The surface covered by the nanobody lay on a dinitrogenase iron-molybdenum cofactor biosynthesis domain-containing protein from Chlamydiota. It comprised a strand of mixed acidic and hydrophobic residues, glutamate-bearing loops, and a nonpolar patch where strands met a helix. All structures and effects on binding described here were computed predictions, presumably reasonable but not measured.

Target sequence: MKILVPSQGEDIISKIDNHFAKAKHFIFMDTDKDVWEIFENEFIHEKHSGDKIANKAKDLKIDTFIVKNIGPHAFDILTNQGIKIFYYEKGSIKDAISKLKKNELSQMFKANKKHGAILGED

Starting nanobody: EVQLVESGGGLVQPGRSLTLSCAASGFTVSNYQMGWYRQAPGKQRELVAAIRIRRTDYADSVKGRFTISRDNAKNSIYLQMNSLRPEDTALYYCAARYFRLSGPKIYWGQGTQVTVSS

Co-folded model of the target and the binder:
Amino acid sequence: MKILVPSQGEDIISKIDNHFAKAKHFIFMDTDKDVWEIFENEFIHEKHSGDKIANKAKDLKIDTFIVKNIGPHAFDILTNQGIKIFYYEKGSIKDAISKLKKNELSQMFKANKKHGAILGED
Amino acid sequence: EVQLVESGGGLVQPGRSLTLSCAASGFTVSNYQMGWYRQAPGKQRELVAAIRIRRTDYADSVKGRFTISRDNAKNSIYLQMNSLRPEDTALYYCAARYFRLSGPKIYWGQGTQVTVSS
């Protein structure tokens, strides 16, 4: 699996970020190679940043996202590309990936954040 | 903002040693691929040494003479250069490989001159 996760920090022990589009970083994990990388979100201050992030997922060959919150446009872009989206409420990215590998995360079939809404609490 | 500041270059005689330093700010060096590059006059910039989370890599021309290292507490990398040769004369650059969603970006320092001559 090639997994992308919004991150509060610069490493795999960092907490998952509450917001897909406003995370400063994403953590990439290739579970087949057991390697991870940090990616800067260069779209964080741009209009429609969630859509721009989602459009890059194909170029990075991402097949899976783990998120706490995601808006409807980004959700549709990812799912139209065949990318699976899993929910994780809070905790480290390492723990989120471990639970995903054990099939302990729920797959999302709709967005859980309204477009244009103020970002919610944790 | 990423900043890389090299120091430790100078004029030395063949066979002597130098240690180059690179202080980084704006990111944590242990989470990124770091490296030293050099550019001699009229030549293309070339990788000298790289350090990753679990691996170091060297150019064949410097193996056994040069050592890259990292000090996480000082957020810095170093290049220990032993048995220097005139062919090692170059401008030496610290570099950080920074990944963005659109693709990799390399941040360069300003460079420090190493001159090896009799």

Residues were numbered sequentially along each chain, without an antibody scheme. In the starting design, CDR1 hydrogen-bonded to target Glu10, while CDR3 ran alongside target Glu37 to Glu42. Each trial was made from and compared with the best design so far, termed the template.

The first trial, F99L in CDR3, was a predicted improvement. Like the phenylalanine, leucine lay against target Glu37 and Phe39 and paired its backbone with Glu40. Nearby, binder Leu101 reached target Leu60 but lost its backbone bond to Glu40, which gained a hydrogen bond from binder Tyr107. The smaller side chain may have let the loop settle differently. This variant became the template.

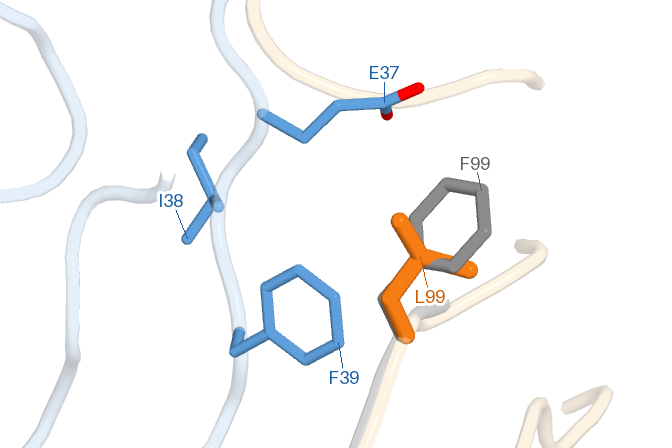
F99L beside target Glu37, Ile38 and Phe39, with the old side chain gray, the new one orange and target residues blue. Each close-up shows one of several predicted models, with close polar atoms joined by dashes; some don't hold up in repeat predictions, and the text doesn't count them.

The binder bearing Y32K and R100N was predicted to engage the target less tightly than the template. In CDR1, Lys32 formed a salt bridge with target Glu10 but gave up the tyrosine's packing against Glu10 and Ile38. Binder Asn100 kept the contact with target Glu42 and added Glu40. The charge pair perhaps failed to repay the lost ring, although the two mutations were not separated.

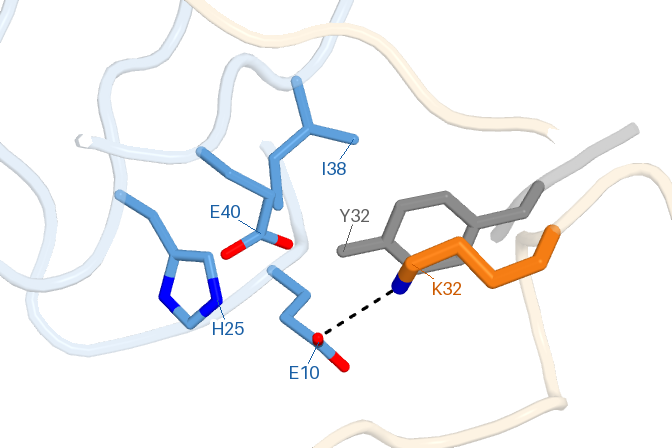
Y32K with target Glu10, His25, Ile38 and Glu40.

In modelled binding, the N31H and L101R variant fell far short of the template and could not be placed reliably. Binder Asn31 had touched target Ile38, while Leu101 had nestled among target Phe26, Phe39, Phe43, Ile53, Lys56 and Leu60. Burying a charge in this largely nonpolar pocket was a plausible cause, though His31 may have contributed.

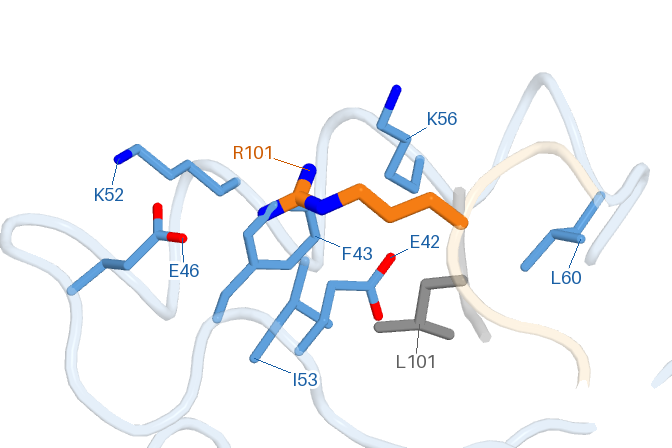
L101R laid onto the template's pose, near target Phe43, Ile53, Lys56 and Leu60.

Pairing R100Y with L101F brought a large predicted improvement. Binder Phe101 retained all the leucine's partners and added target Leu4, Asn41 and packing against Glu42, suggesting a better-filled pocket. Tyr100 rested on target Glu40 as well as Glu42, the arginine's partner. Elsewhere, binder Tyr32 replaced Tyr107 in hydrogen-bonding to target Glu40, and binder Ile53 met target Trp36. Neither mutation could be credited alone, and both entered the template.

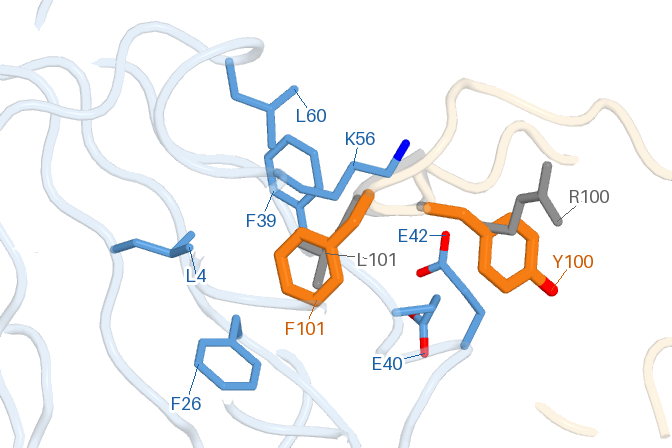
L101F and R100Y with target Leu4, Phe26, Phe39, Glu40 and Glu42.

With L99I and F101E, the binder was expected to hold the target far less tightly than the template, and no dependable complex emerged. Glutamate would put a charge where the ring of Phe101 had been buried. The β-branched isoleucine might also have disturbed backbone pairing with target Glu40.

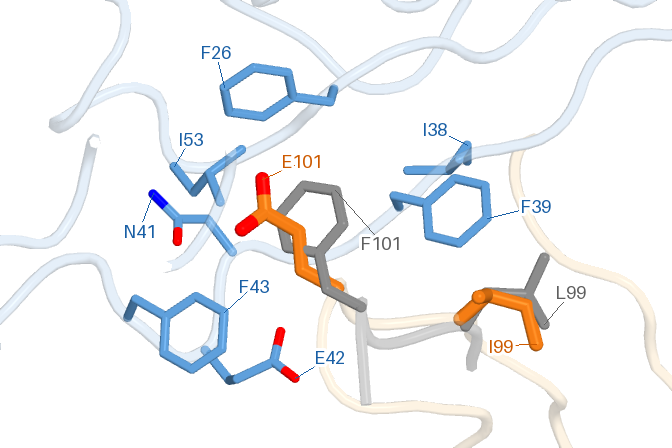
F101E and L99I superimposed on the template's pose, with target Phe26, Phe39, Phe43 and Ile53.

The F101R variant greatly underperformed the template in predicted binding, and its position on the target was uncertain. This single mutation isolated binder position 101, supporting the inference that the pocket lined by target Phe26, Phe39 and Phe43 could not compensate a charged group for the loss of water.

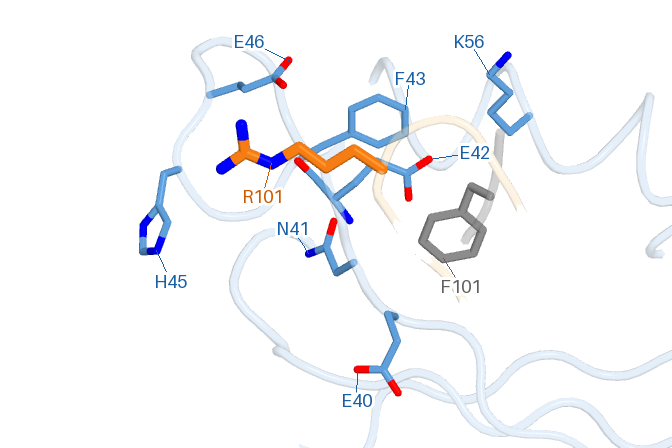
F101R laid onto the template's pose, near target Glu42, Phe43 and Lys56.

Y100K amounted to a large predicted setback. Lysine still lay against target Glu40 and Glu42, but formed no salt bridge with either. Binder Arg97 gained one with target Glu37, whereas binder Tyr32 lost its hold on Glu40. The ring at position 100 may therefore have helped position that target glutamate between CDR3 and CDR1, a role that opposite charge did not fill.

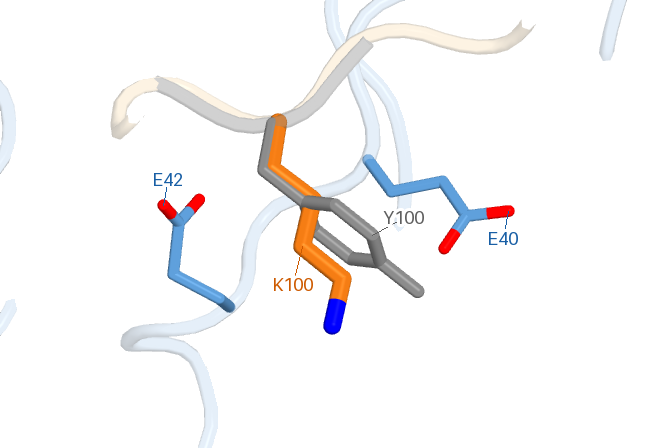
Y100K beside target Glu40 and Glu42.

The binder carrying F101Y was computed to bind far more weakly than the template, with no trustworthy placement. Tyrosine added only a hydroxyl to the ring that had reached target Leu4 and Phe26. The pocket presumably lacked either room or a hydrogen-bond partner for it.

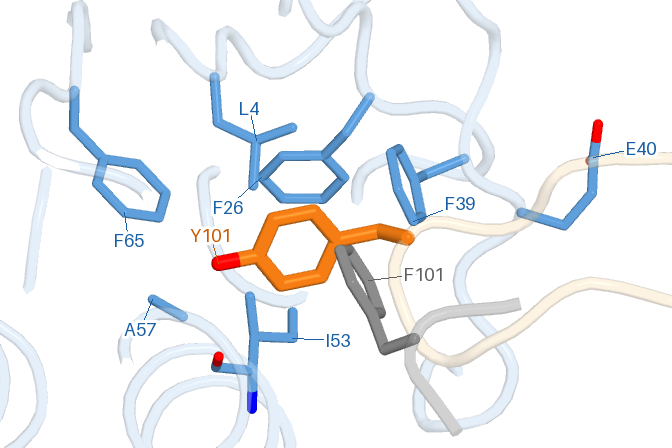
F101Y overlaid on the template's pose, among target Leu4, Phe26, Phe39 and Ile53.

Modelled binding of the F101Y and S102D variant also lagged far behind the template, and its arrangement remained unresolved. Binder Ser102 had hydrogen-bonded to target Glu42 through both backbone and side chain, and aspartate would bring like charges together there. Its own cost was unclear, since F101Y alone had caused a large loss.

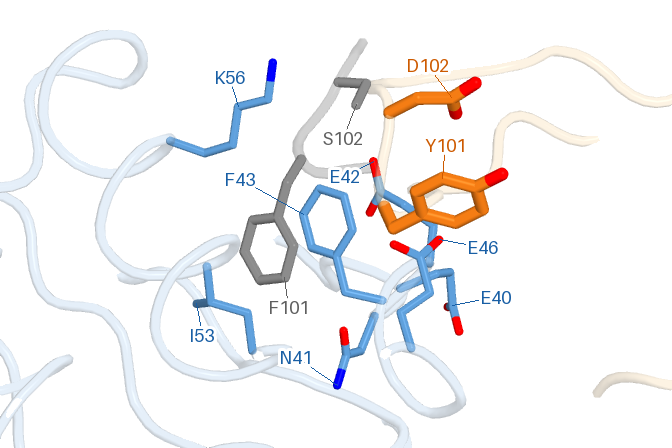
F101Y and S102D laid onto the template's pose, with target Glu42, Phe43 and Lys56.

The Y32N trial was a predicted setback. Binder Tyr32 had hydrogen-bonded to target Glu10 and Glu40 while covering Ile38; asparagine only grazed Ile38 and Glu40. Binder Thr28 also lost its backbone bond to target Glu10. The short amide apparently could not span the two glutamates.

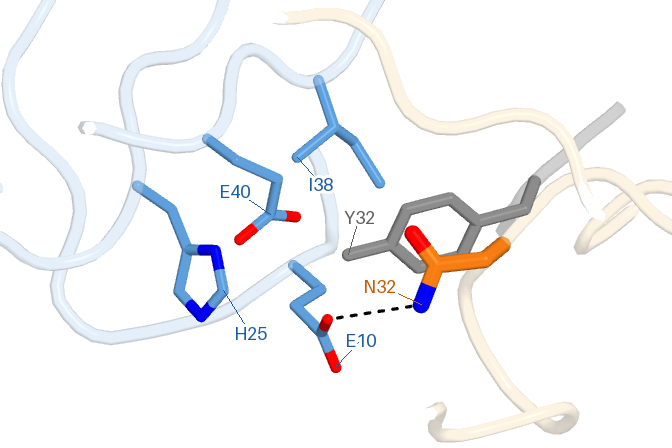
Y32N with target Glu10, Ile38 and Glu40.

The binder bearing L99Y and S102G was expected to engage less tightly than the template. Tyr99 reproduced the leucine's contacts, but Gly102 kept only the backbone bond to target Glu42, and binder Phe101 no longer reached target Leu4. Renewed aromatic bulk at position 99 could have been responsible, in keeping with the first trial, as could the missing serine hydroxyl.

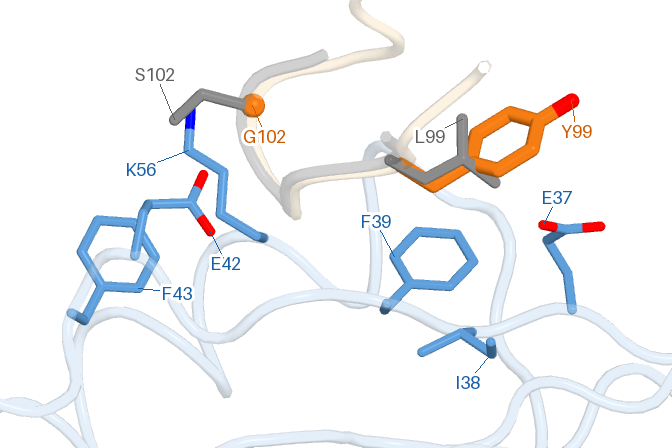
L99Y and S102G with target Glu37, Phe39 and Glu42.

The variant with F27Y in CDR1 and I53V in CDR2 underperformed the template in computed binding. Binder Phe27 had only brushed target Glu10, and binder Ile53 had leaned on target Trp36; neither replacement kept a stable contact. Binder Thr28 and Tyr32 also lost interactions with target Glu10. Valine may have been too short, while Tyr27 may have shifted CDR1.

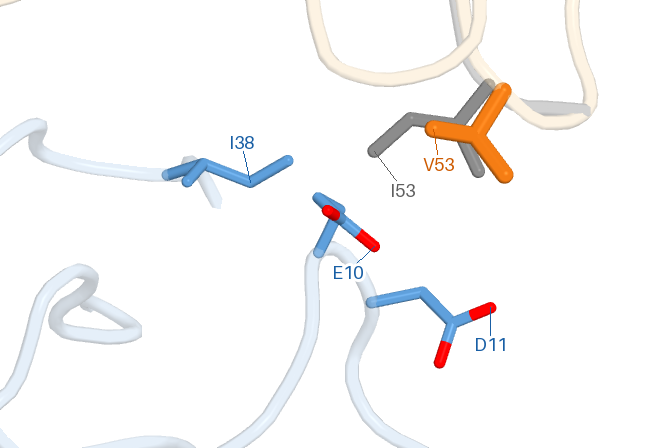
I53V, with the old binder laid onto the new pose, near target Glu10, Asp11 and Ile38.

Together, N31G and I53L yielded a predicted improvement. Binder Asn31 had rested against target Glu10, whereas glycine only skimmed Glu10, Trp36 and Ile38. Binder Leu53 preserved the contact with target Trp36. These contacts did not explain the gain. Both mutations were carried into the template.

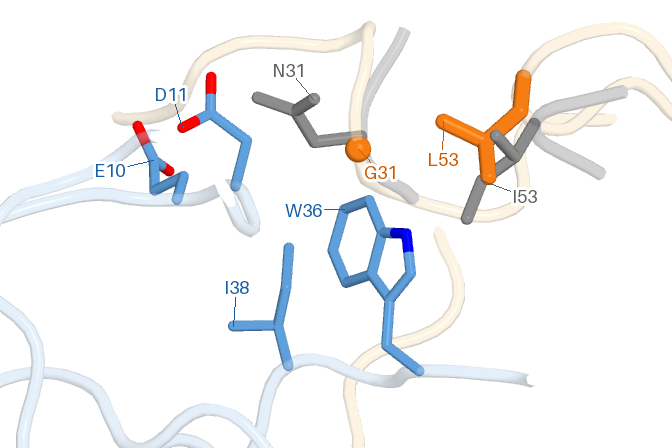
N31G and I53L with target Glu10, Trp36 and Ile38.

With R52L and F101N, the binder was predicted to associate far less tightly than the template, and lacked a reliable bound structure. Binder Arg52 had made a salt bridge with target Glu37 and a hydrogen bond to the Trp36 backbone, neither possible for a leucine side chain. Asn101 offered a small polar group to the hydrophobic pocket. Either change might have been costly.

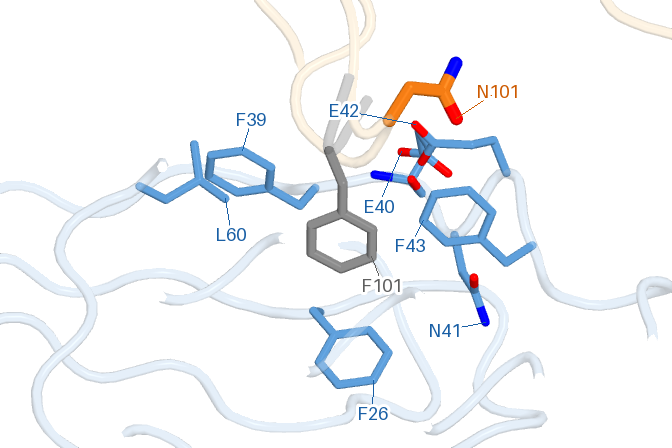
F101N superimposed on the template's pose, with target Phe26, Phe39 and Phe43.

Predicted binding of the F27N and Y98I variant trailed the template. Ile98 kept the tyrosine's contact with target Glu40, and Asn27 gained hydrogen bonds to target Lys24 and Glu40. However, target Glu10 exchanged its contacts with binder Tyr32 and the Thr28 backbone for bonds to Ser30 and Gly31. The new bonds seemingly came with a less favorable CDR1 arrangement, though Ile98 may have shared the blame.

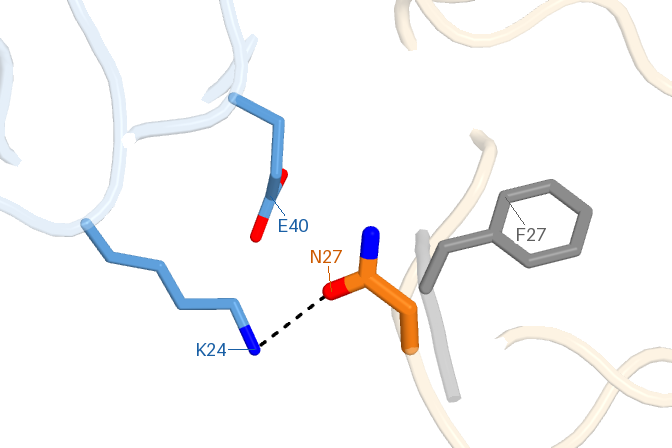
F27N, with the old binder laid onto the new pose, beside target Lys24 and Glu40.

Combining R52Y with L99S was a large computed setback. Tyr52 lay against target Glu37 and Ile38 and bonded to the Ile38 backbone, but forfeited the arginine's salt bridge and its bond to Trp36. Ser99 hydrogen-bonded to target Glu37 and still touched Phe39, yet lost backbone pairing with Glu40. Either loss could have loosened the grip on the strand.

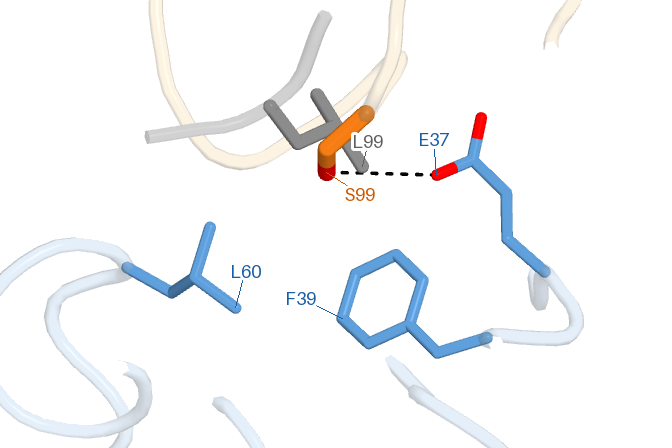
L99S, with the old binder laid onto the new pose, near target Glu37, Phe39 and Leu60.

The best design of the series carried N31G, I53L, F99L, R100Y and L101F. It was confidently placed on the target and predicted to bind far better than the start.

Final sequence: EVQLVESGGGLVQPGRSLTLSCAASGFTVSGYQMGWYRQAPGKQRELVAAIRLRRTDYADSVKGRFTISRDNAKNSIYLQMNSLRPEDTALYYCAARYLYFSGPKIYWGQGTQVTVSS

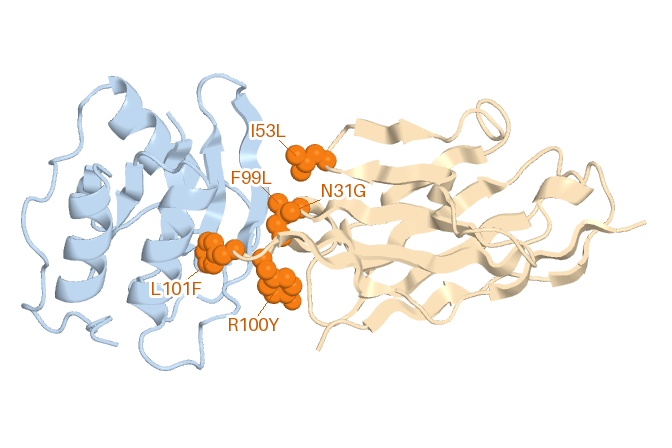
The final complex, with the target pale blue, the binder pale orange and side chains differing from the start as orange spheres.

Above all, the predictions favored phenylalanine at binder position 101, in the pocket around target Phe26, Phe39 and Phe43. Every variant with a charged or polar residue there, even tyrosine, fared far worse. Around it, they favored Leu99 on the target strand, Tyr100 across target Glu40 and Glu42, and Tyr32 bridging target Glu10 and Glu40. Support for binder Arg52 opposite target Glu37, Ser102 beside Glu42, Leu53 on Trp36, and binder Gly31 and Phe27 came only from paired mutations. Despite the acidity of the surface, the predictions discouraged trading interface tyrosines for lysine, and extra polar contacts did not rescue variants that gave up established packing or backbone pairing.